What a nanobody needs in order to hold a bacterial pterin kinase

The target is 2-amino-4-hydroxy-6-hydroxymethyldihydropteridine diphosphokinase from Pseudomonadota, and the binder is a nanobody; residues in each are numbered sequentially along the chain shown.

Target sequence: MPRIFVSIGSNIEPERNIRGAVRALRAAFGALTLSRVYECPPQGFSGDNFYNLVASFESAEPAEAVKARLAAIEGAHGRTRGERRLASRTLDLDLLLYGDAVVHRAGLDLPRADIREYAFVLAPLAEIAPDLHHPETGESYKTMWEKFQPSEPLRTVALDLETDGDSDMETRY

Starting nanobody sequence: DVQLVESGGGLVQPGGSLRLSCAASESISDSRILAWYRQGPGEQRELVAVIFKYDSTNYADSVKGRFTISRDNAKNMVYLLMSNLRPEDTAVYYCNRYMRGPWGQGTQVTVSS

Every structure and every outcome discussed here is computed from models, not measured, so each statement about binding is a prediction.

Begin with Arg32, in the first binding loop (CDR1) of the nanobody, where it forms a salt bridge with the target's Glu117. Would Arg32Tyr strengthen how the binder grips the target? Yes, the mutant is predicted to bind better, and tyrosine at 32 is carried forward into the running best. The new Tyr32 packs against Glu117 instead of pairing with its charge. Nearby, the binder's Arg97 now packs on Glu117 too, and the backbone of binder Ser31 takes up a hydrogen bond to the target's Tyr118, while the backbone of Ile33 gives one up. A likely reason is that the binder's Arg100 still offers Glu117 a positive partner, so an aromatic ring at 32 can add contact without leaving that acid unattended.

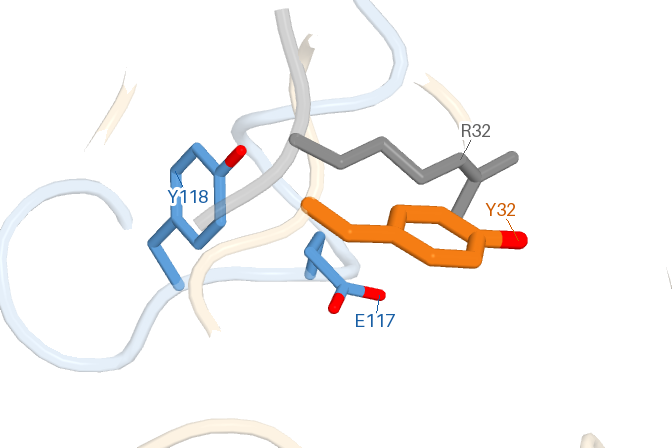
The mutation Arg32Tyr in the nanobody, with the old side chain in gray, the new one in orange, and the target's Glu117 and Tyr118 in blue. Each close-up shows one of several predicted models, with close polar atoms joined by dashes; the discussion ignores those that don't recur across predictions.

Now go to the third loop, CDR3, where the binder's Tyr98 packs on the target's Cys40. Phenylalanine is the same ring without the hydroxyl. What consequence does Tyr98Phe have for binding? Binding is predicted to become weaker, so Tyr98 stays. Yet Phe98 packs on Cys40, Pro41 and Phe120 of the target, which looks like more contact, not less. Elsewhere the binder's Met99 loses its contact with target Pro150, and Phe52 and Asn58 both leave Pro41 for other neighbours. These shifts do not add up to a clear explanation, and it is better to say so than to invent one.

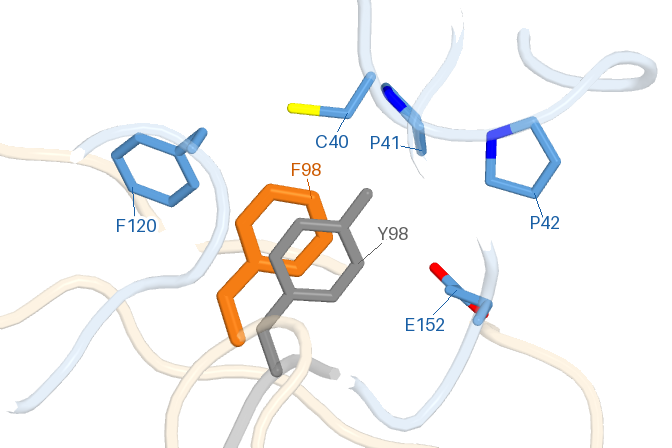
The mutation Tyr98Phe, shown with the target's Cys40, Pro41, Pro42, Phe120 and Glu152.

Back in CDR1, the binder's Ser31 makes a hydrogen bond to the target's Tyr118 through its own backbone. Suppose you need a short answer: what is the expected effect of Ser31Val? It is expected to diminish binding, and the running best keeps its serine. Val31 packs on Tyr118, but the backbone hydrogen bond from position 31 is gone. The neighbouring Tyr32 gains contacts with the target's Asp92, Asp94 and Tyr118, while the binder's Tyr37 loses both its hydrogen bond to and its packing on target Glu152. Perhaps the greasy contact that valine brings does not repay the polar links that disappear.

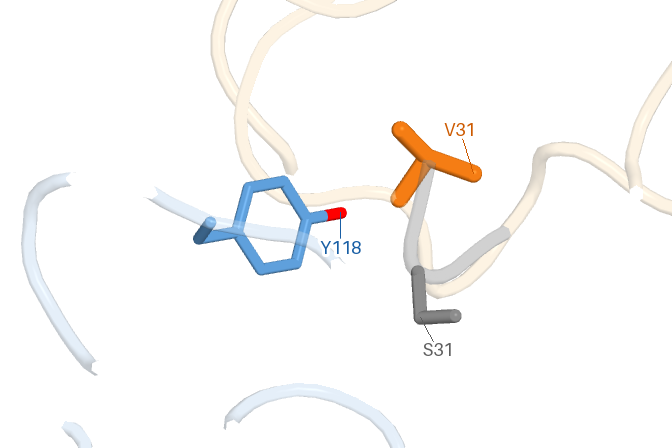
The mutation Ser31Val, shown with the target's Tyr118.

The next mutant changes two residues of the second loop, CDR2, at once: Ser56Ile and Asn58Lys. In the running best, Ser56 hydrogen-bonds to the target's Asn11, and Asn58 packs on Pro41 while its side chain hydrogen-bonds to the backbone of Asp48. How would you characterise the impact of the pair on the bound state? The bound state is predicted to be stabilised, and both mutations are carried forward. Ile56 now packs on the target's Asn11, Phe50 and Arg89, and Lys58 keeps the two contacts that asparagine had. The binder's Asp61 loses a side-chain hydrogen bond to target Ser46. A nonpolar isoleucine beside the aromatic Phe50 is a sensible match, but the two changes arrive together, so neither can be given the credit yet.

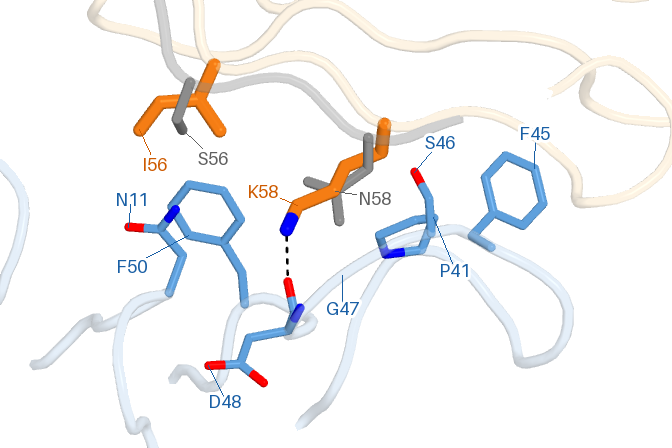
The mutations Ser56Ile and Asn58Lys, shown with the target's Asn11, Pro41, Phe45, Ser46, Gly47, Asp48 and Phe50.

Consider Tyr59 of the binder, at the end of CDR2. It holds the target's Ser46 through its backbone, including a hydrogen bond from backbone to backbone. How does Tyr59Gly compare with the running best? It probably underperforms, and Tyr59 remains. Gly59 only grazes the target's Phe45 and Ser46, and the binder's Lys64 stops packing on Ser46. The side chain of Lys58 gains a hydrogen bond to the backbone of Ser46, which does not seem to be enough. Glycine has no side chain and makes a chain more flexible, so it may hold this stretch of backbone less firmly against the target.

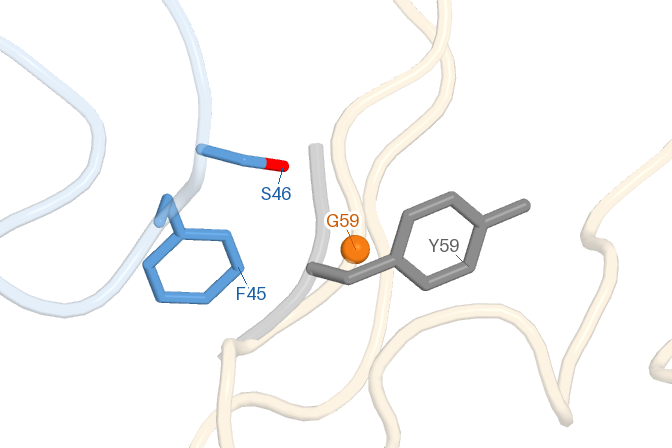
The mutation Tyr59Gly, shown with the target's Phe45 and Ser46.

Also in CDR2, the binder's Tyr54 packs on the target's Arg89. Would exchanging that ring for a polar, uncharged chain, Tyr54Gln, strengthen the grip? No; binding is predicted to stay roughly where it was, and the tyrosine is kept. Gln54 makes only a slight contact with Arg89, while the neighbouring Lys53 of the binder comes to pack on target Tyr118. The simplest inference is that the contact between Tyr54 and Arg89 contributes little to the predicted binding.

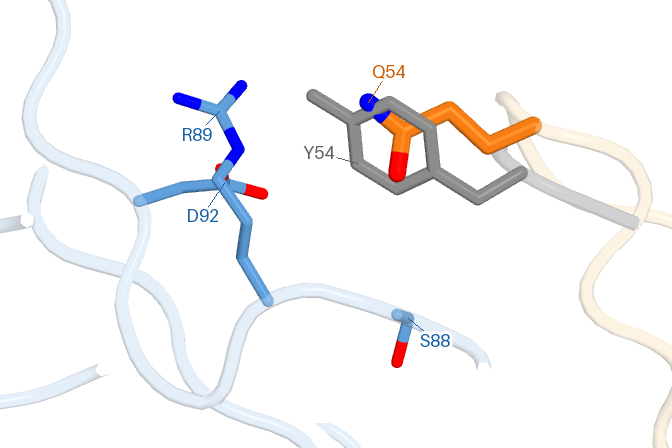
The mutation Tyr54Gln, shown with the target's Ser88, Arg89 and Asp92.

Return to Ser31, whose backbone still hydrogen-bonds to the target's Tyr118. Threonine is a serine with one extra methyl group. What consequence does Ser31Thr have for binding? Binding is predicted to become stronger, and threonine at 31 joins the running best. The backbone hydrogen bond to Tyr118 is kept, and the binder's Met99 gains packing on the target's Ala119. Such small changes hardly account for the improvement. What can be said is that threonine, unlike valine, keeps both the hydroxyl and that backbone link.

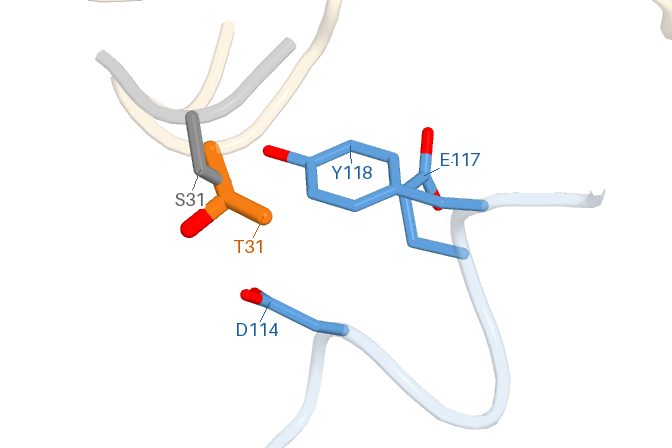
The mutation Ser31Thr, shown with the target's Asp114, Glu117 and Tyr118.

Tyr98Phe has been asked about once already, but the running best now also carries Thr31, Ile56 and Lys58. Tyr98 still packs on the target's Cys40. In brief, what is the expected effect of the same mutation in this new setting? It is expected to have next to no effect, and Tyr98 stays. Phe98 packs on Cys40 and Pro41 of the target; the binder's Leu47 gains a contact with Pro42, and Lys58 loses one with Phe50. The cost predicted earlier does not reappear, so the value of the hydroxyl at 98 seems to depend on the residues around it. The contacts do not show why.

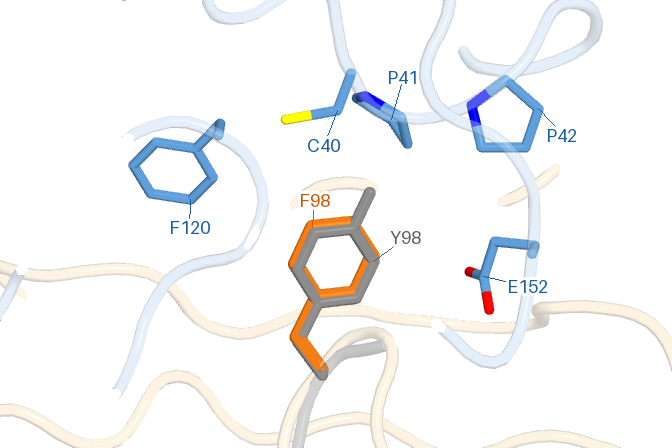
The mutation Tyr98Phe in the updated nanobody, shown with the target's Cys40, Pro41, Pro42, Phe120 and Glu152.

Arg100, in CDR3 of the binder, is a busy residue. Its side chain hydrogen-bonds to the backbone of the target's Arg116 and Glu117, forms a salt bridge with Glu117 and packs on Phe148, while its own backbone hydrogen-bonds to Ser151. How would you characterise the impact of Arg100Ser on the bound state? The bound state is predicted to be strongly destabilised, and the arginine is retained. Ser100 merely brushes Glu117, Phe148 and Ser151. The damage spreads: the binder's Thr31 loses its link to Tyr118, Tyr32 its packing on Glu117, and Tyr37 its packing on Glu152. Serine is short and uncharged, so it cannot replace a salt bridge to an acid, and that is the probable core of the loss.

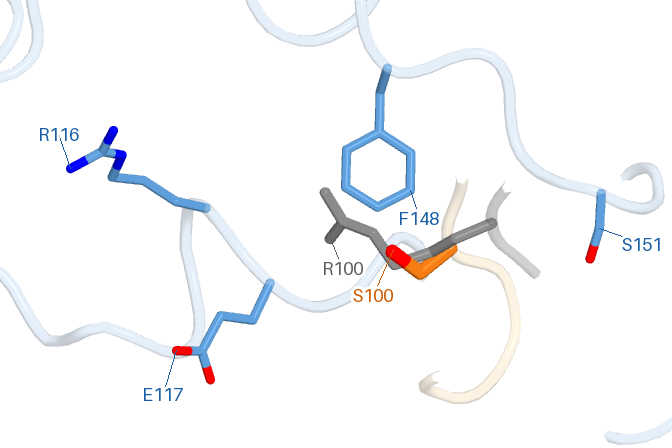
The mutation Arg100Ser, shown with the target's Arg116, Glu117, Phe148 and Ser151.

What about the tyrosine now at position 32 of the binder, packed on the target's Glu117? Evaluate Tyr32Phe, which removes only its hydroxyl. It probably matches the running best, which therefore stays as it is. Phe32 packs on Glu117 just as tyrosine did. The binder's Leu47 gains packing on target Pro42, and the backbone of Arg100 loses its hydrogen bond to Ser151. It appears that the ring matters more at this position than the hydroxyl.

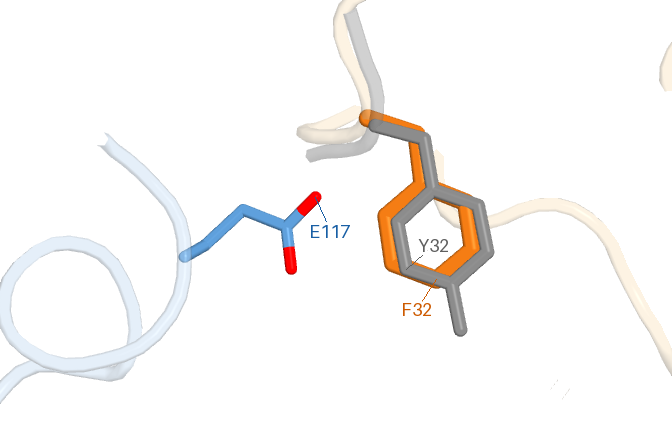
The mutation Tyr32Phe, shown with the target's Glu117.

Lys58 entered together with Ile56, so its own share has been unknown. It packs on the target's Pro41 and Phe50, and its side chain hydrogen-bonds to the backbone of Asp48. Would Lys58Asn, which restores the original residue here while leaving Ile56 in place, strengthen the grip? No, it is predicted to weaken it, and the lysine stays. Asn58 keeps Pro41 and the backbone of Asp48 but loses Phe50, even as the binder's Asp61 regains a side-chain hydrogen bond to target Ser46. The shorter side chain may simply reach less of the target. That cannot be the whole story, because the contact with Phe50 also vanished in the second Tyr98Phe mutant at no predicted cost. Still, we learn that Lys58 earns its place when Ile56 is present.

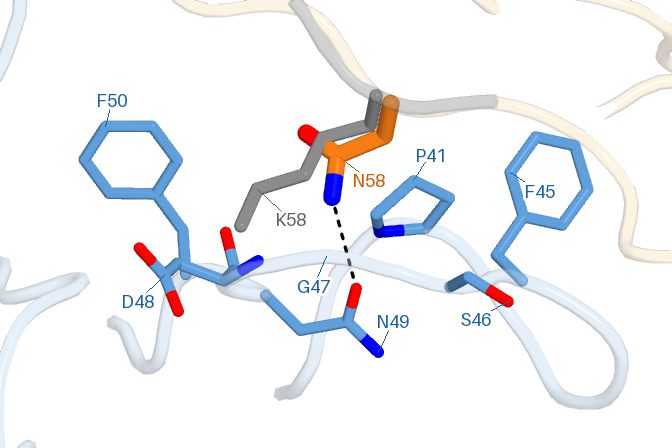
The mutation Lys58Asn, shown with the target's Pro41, Phe45, Ser46, Gly47, Asp48, Asn49 and Phe50.

The binder's Tyr54 packs on a positively charged residue, the target's Arg89. What consequence does Tyr54Glu, which offers a negative charge, have for binding? None that the prediction can see; binding is essentially unchanged, and Tyr54 is kept. Glu54 does form a salt bridge with Arg89. Opposite charges attract, but a salt bridge at an exposed position often gains little, because both partners give up water to form it. That may be the case here.

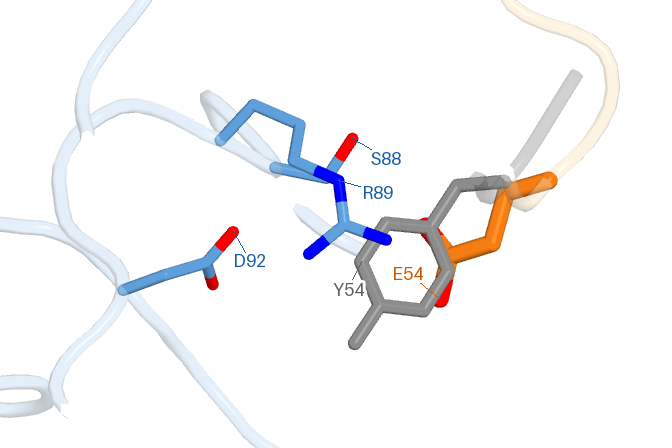
The mutation Tyr54Glu, shown with the target's Ser88, Arg89 and Asp92.

Thr31 of the binder holds the target's Tyr118 by a backbone hydrogen bond. For the short answer again: what should we expect of Thr31Tyr, a far larger side chain at the same place? It is expected to diminish binding, and threonine remains in the running best. Tyr31 keeps the backbone hydrogen bond and adds packing on the target's Ala113. The side chain of Lys58 gains a hydrogen bond to Asn11 and loses its packing on Phe50. Since the backbone link survives, the sheer size of tyrosine is the likelier problem.

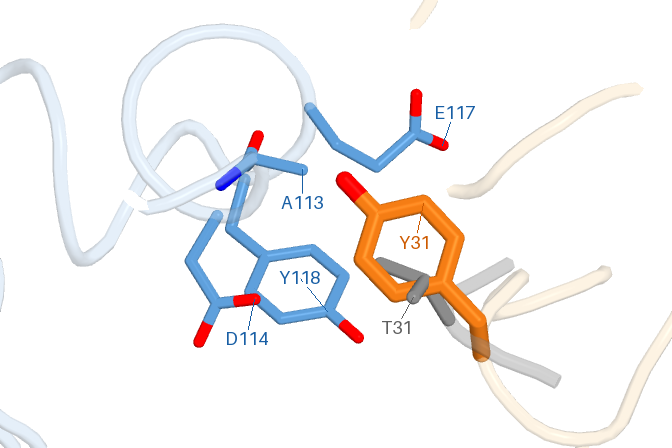
The mutation Thr31Tyr, shown with the target's Ala113, Asp114, Glu117 and Tyr118.

Position 54 again, where the binder's Tyr54 rests on the target's Arg89. How would you characterise the impact of Tyr54Phe, which keeps the ring and drops the hydroxyl? The bound state is predicted to be unaltered, and the running best is unchanged. Phe54 packs on Arg89 as tyrosine did, so the hydroxyl seems to add nothing noticeable.

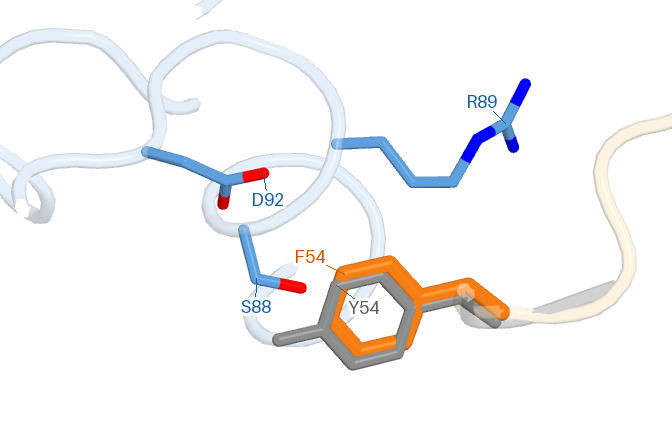
The mutation Tyr54Phe, shown with the target's Ser88, Arg89 and Asp92.

And if the ring goes as well? Compare Tyr54Val with the running best, in which Tyr54 packs on target Arg89. The mutant probably matches it, and Tyr54 is kept. Val54 leaves Arg89 and makes only a faint contact with the target's Ala87. The binder's Met99 loses its packing on Ala119, while Leu47 gains some on Pro42. A small nonpolar chain does as well here as a ring, an amide or an acid, which suggests that this position is lightly used.

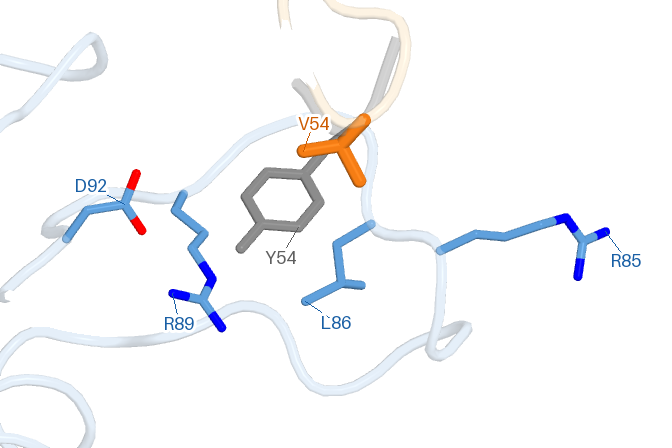
The mutation Tyr54Val, shown with the target's Arg85, Leu86, Arg89 and Asp92.

The next mutant carries two mutations, Phe52Leu in CDR2 and Tyr98Glu in CDR3. Phe52 of the binder packs on the target's Cys40, Pro41 and Phe50, and Tyr98 packs on Cys40. Would the pair strengthen the grip? No, it is predicted to weaken it severely, and both aromatic residues stay. The model no longer places the binder on the target with any confidence, so there are no new contacts to interpret. A charged glutamate set against a largely nonpolar patch is a plausible culprit, but the smaller leucine came with it, and the two cannot be separated.

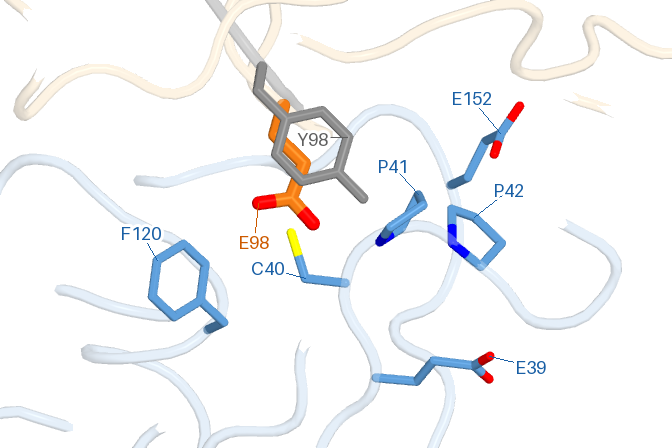
The mutation Tyr98Glu, from the mutant that also carries Phe52Leu, shown with the target's Glu39, Cys40, Pro41, Pro42, Phe120 and Glu152.

Arg97, in CDR3 of the binder, packs on the target's Glu117 and forms a salt bridge with it. What consequence does Arg97His have? Binding is predicted to become far weaker, and the arginine is kept. His97 has no lasting contact with the target. Tyr32 also stops packing on Glu117, and the side chain of Arg100 loses its hydrogen bonds to the backbone of Arg116 and Glu117. Histidine is shorter and mostly uncharged at neutral pH, so it is probably a poor substitute for a partner to an acid.

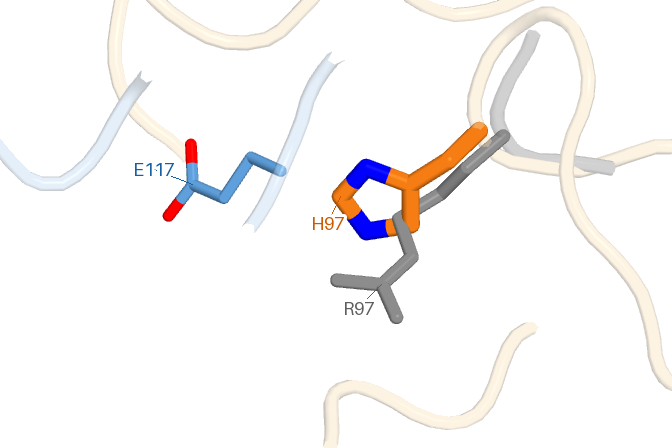
The mutation Arg97His, shown with the target's Glu117.

Finally, take a residue that has no lasting contact with the target at all: Val50 of the binder, in CDR2. What, in brief, is the expected effect of Val50Tyr? It is expected to diminish binding greatly, and valine stays. Again the model finds no trustworthy placement for the binder, so the contacts cannot explain the result. Tyrosine is much bulkier than valine, and it may disturb the arrangement of the residues around it that do touch the target.

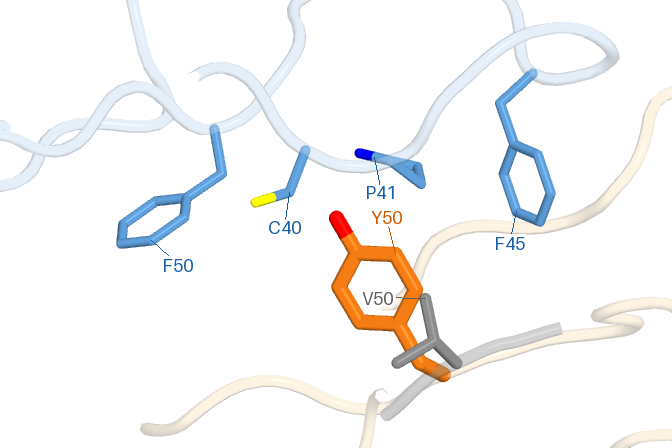
The mutation Val50Tyr, shown with the target's Cys40, Pro41, Phe45 and Phe50.

The best design overall is therefore the starting nanobody with four mutations: Ser31Thr, Arg32Tyr, Ser56Ile and Asn58Lys. It is predicted to bind far better than the start, and its modelled interface is a confident one.

Final nanobody sequence: DVQLVESGGGLVQPGGSLRLSCAASESISDTYILAWYRQGPGEQRELVAVIFKYDITKYADSVKGRFTISRDNAKNMVYLLMSNLRPEDTAVYYCNRYMRGPWGQGTQVTVSS

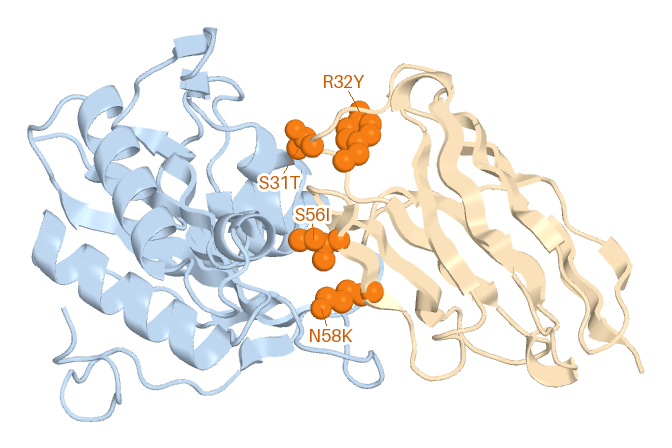
The whole final complex, with the target in pale blue, the nanobody in pale orange, and the side chains that differ from the start as orange spheres.

So what does this target want from a binder? Above all, the predictions favor arginine at both 97 and 100, facing the target's Glu117; a short or uncharged replacement at either is predicted to be very costly. Beside them, position 32 favors an aromatic ring, with tyrosine and phenylalanine about equal and both packing on that same Glu117. Position 31 favors a small side chain with a hydroxyl, threonine ahead of serine, while valine and the bulky tyrosine both lose ground.

Around the target's Cys40, Pro41 and Phe50, the predictions favor keeping Phe52 and an aromatic residue at 98. Tyrosine is the safer choice there, since phenylalanine cost something in one setting and nothing in another. Avoiding a charge at 98 is a reasonable precaution, though glutamate was tried only alongside Phe52Leu. Lysine at 58 is favored over asparagine when isoleucine is at 56; what Ile56 does by itself remains untested. Tyr59 is favored over glycine beside the target's Ser46, and Val50, though it touches nothing, should not be swapped for something as large as tyrosine. Position 54 is the tolerant one: tyrosine, phenylalanine, glutamine, glutamate and valine are all predicted to perform about alike, so it can be chosen for other reasons.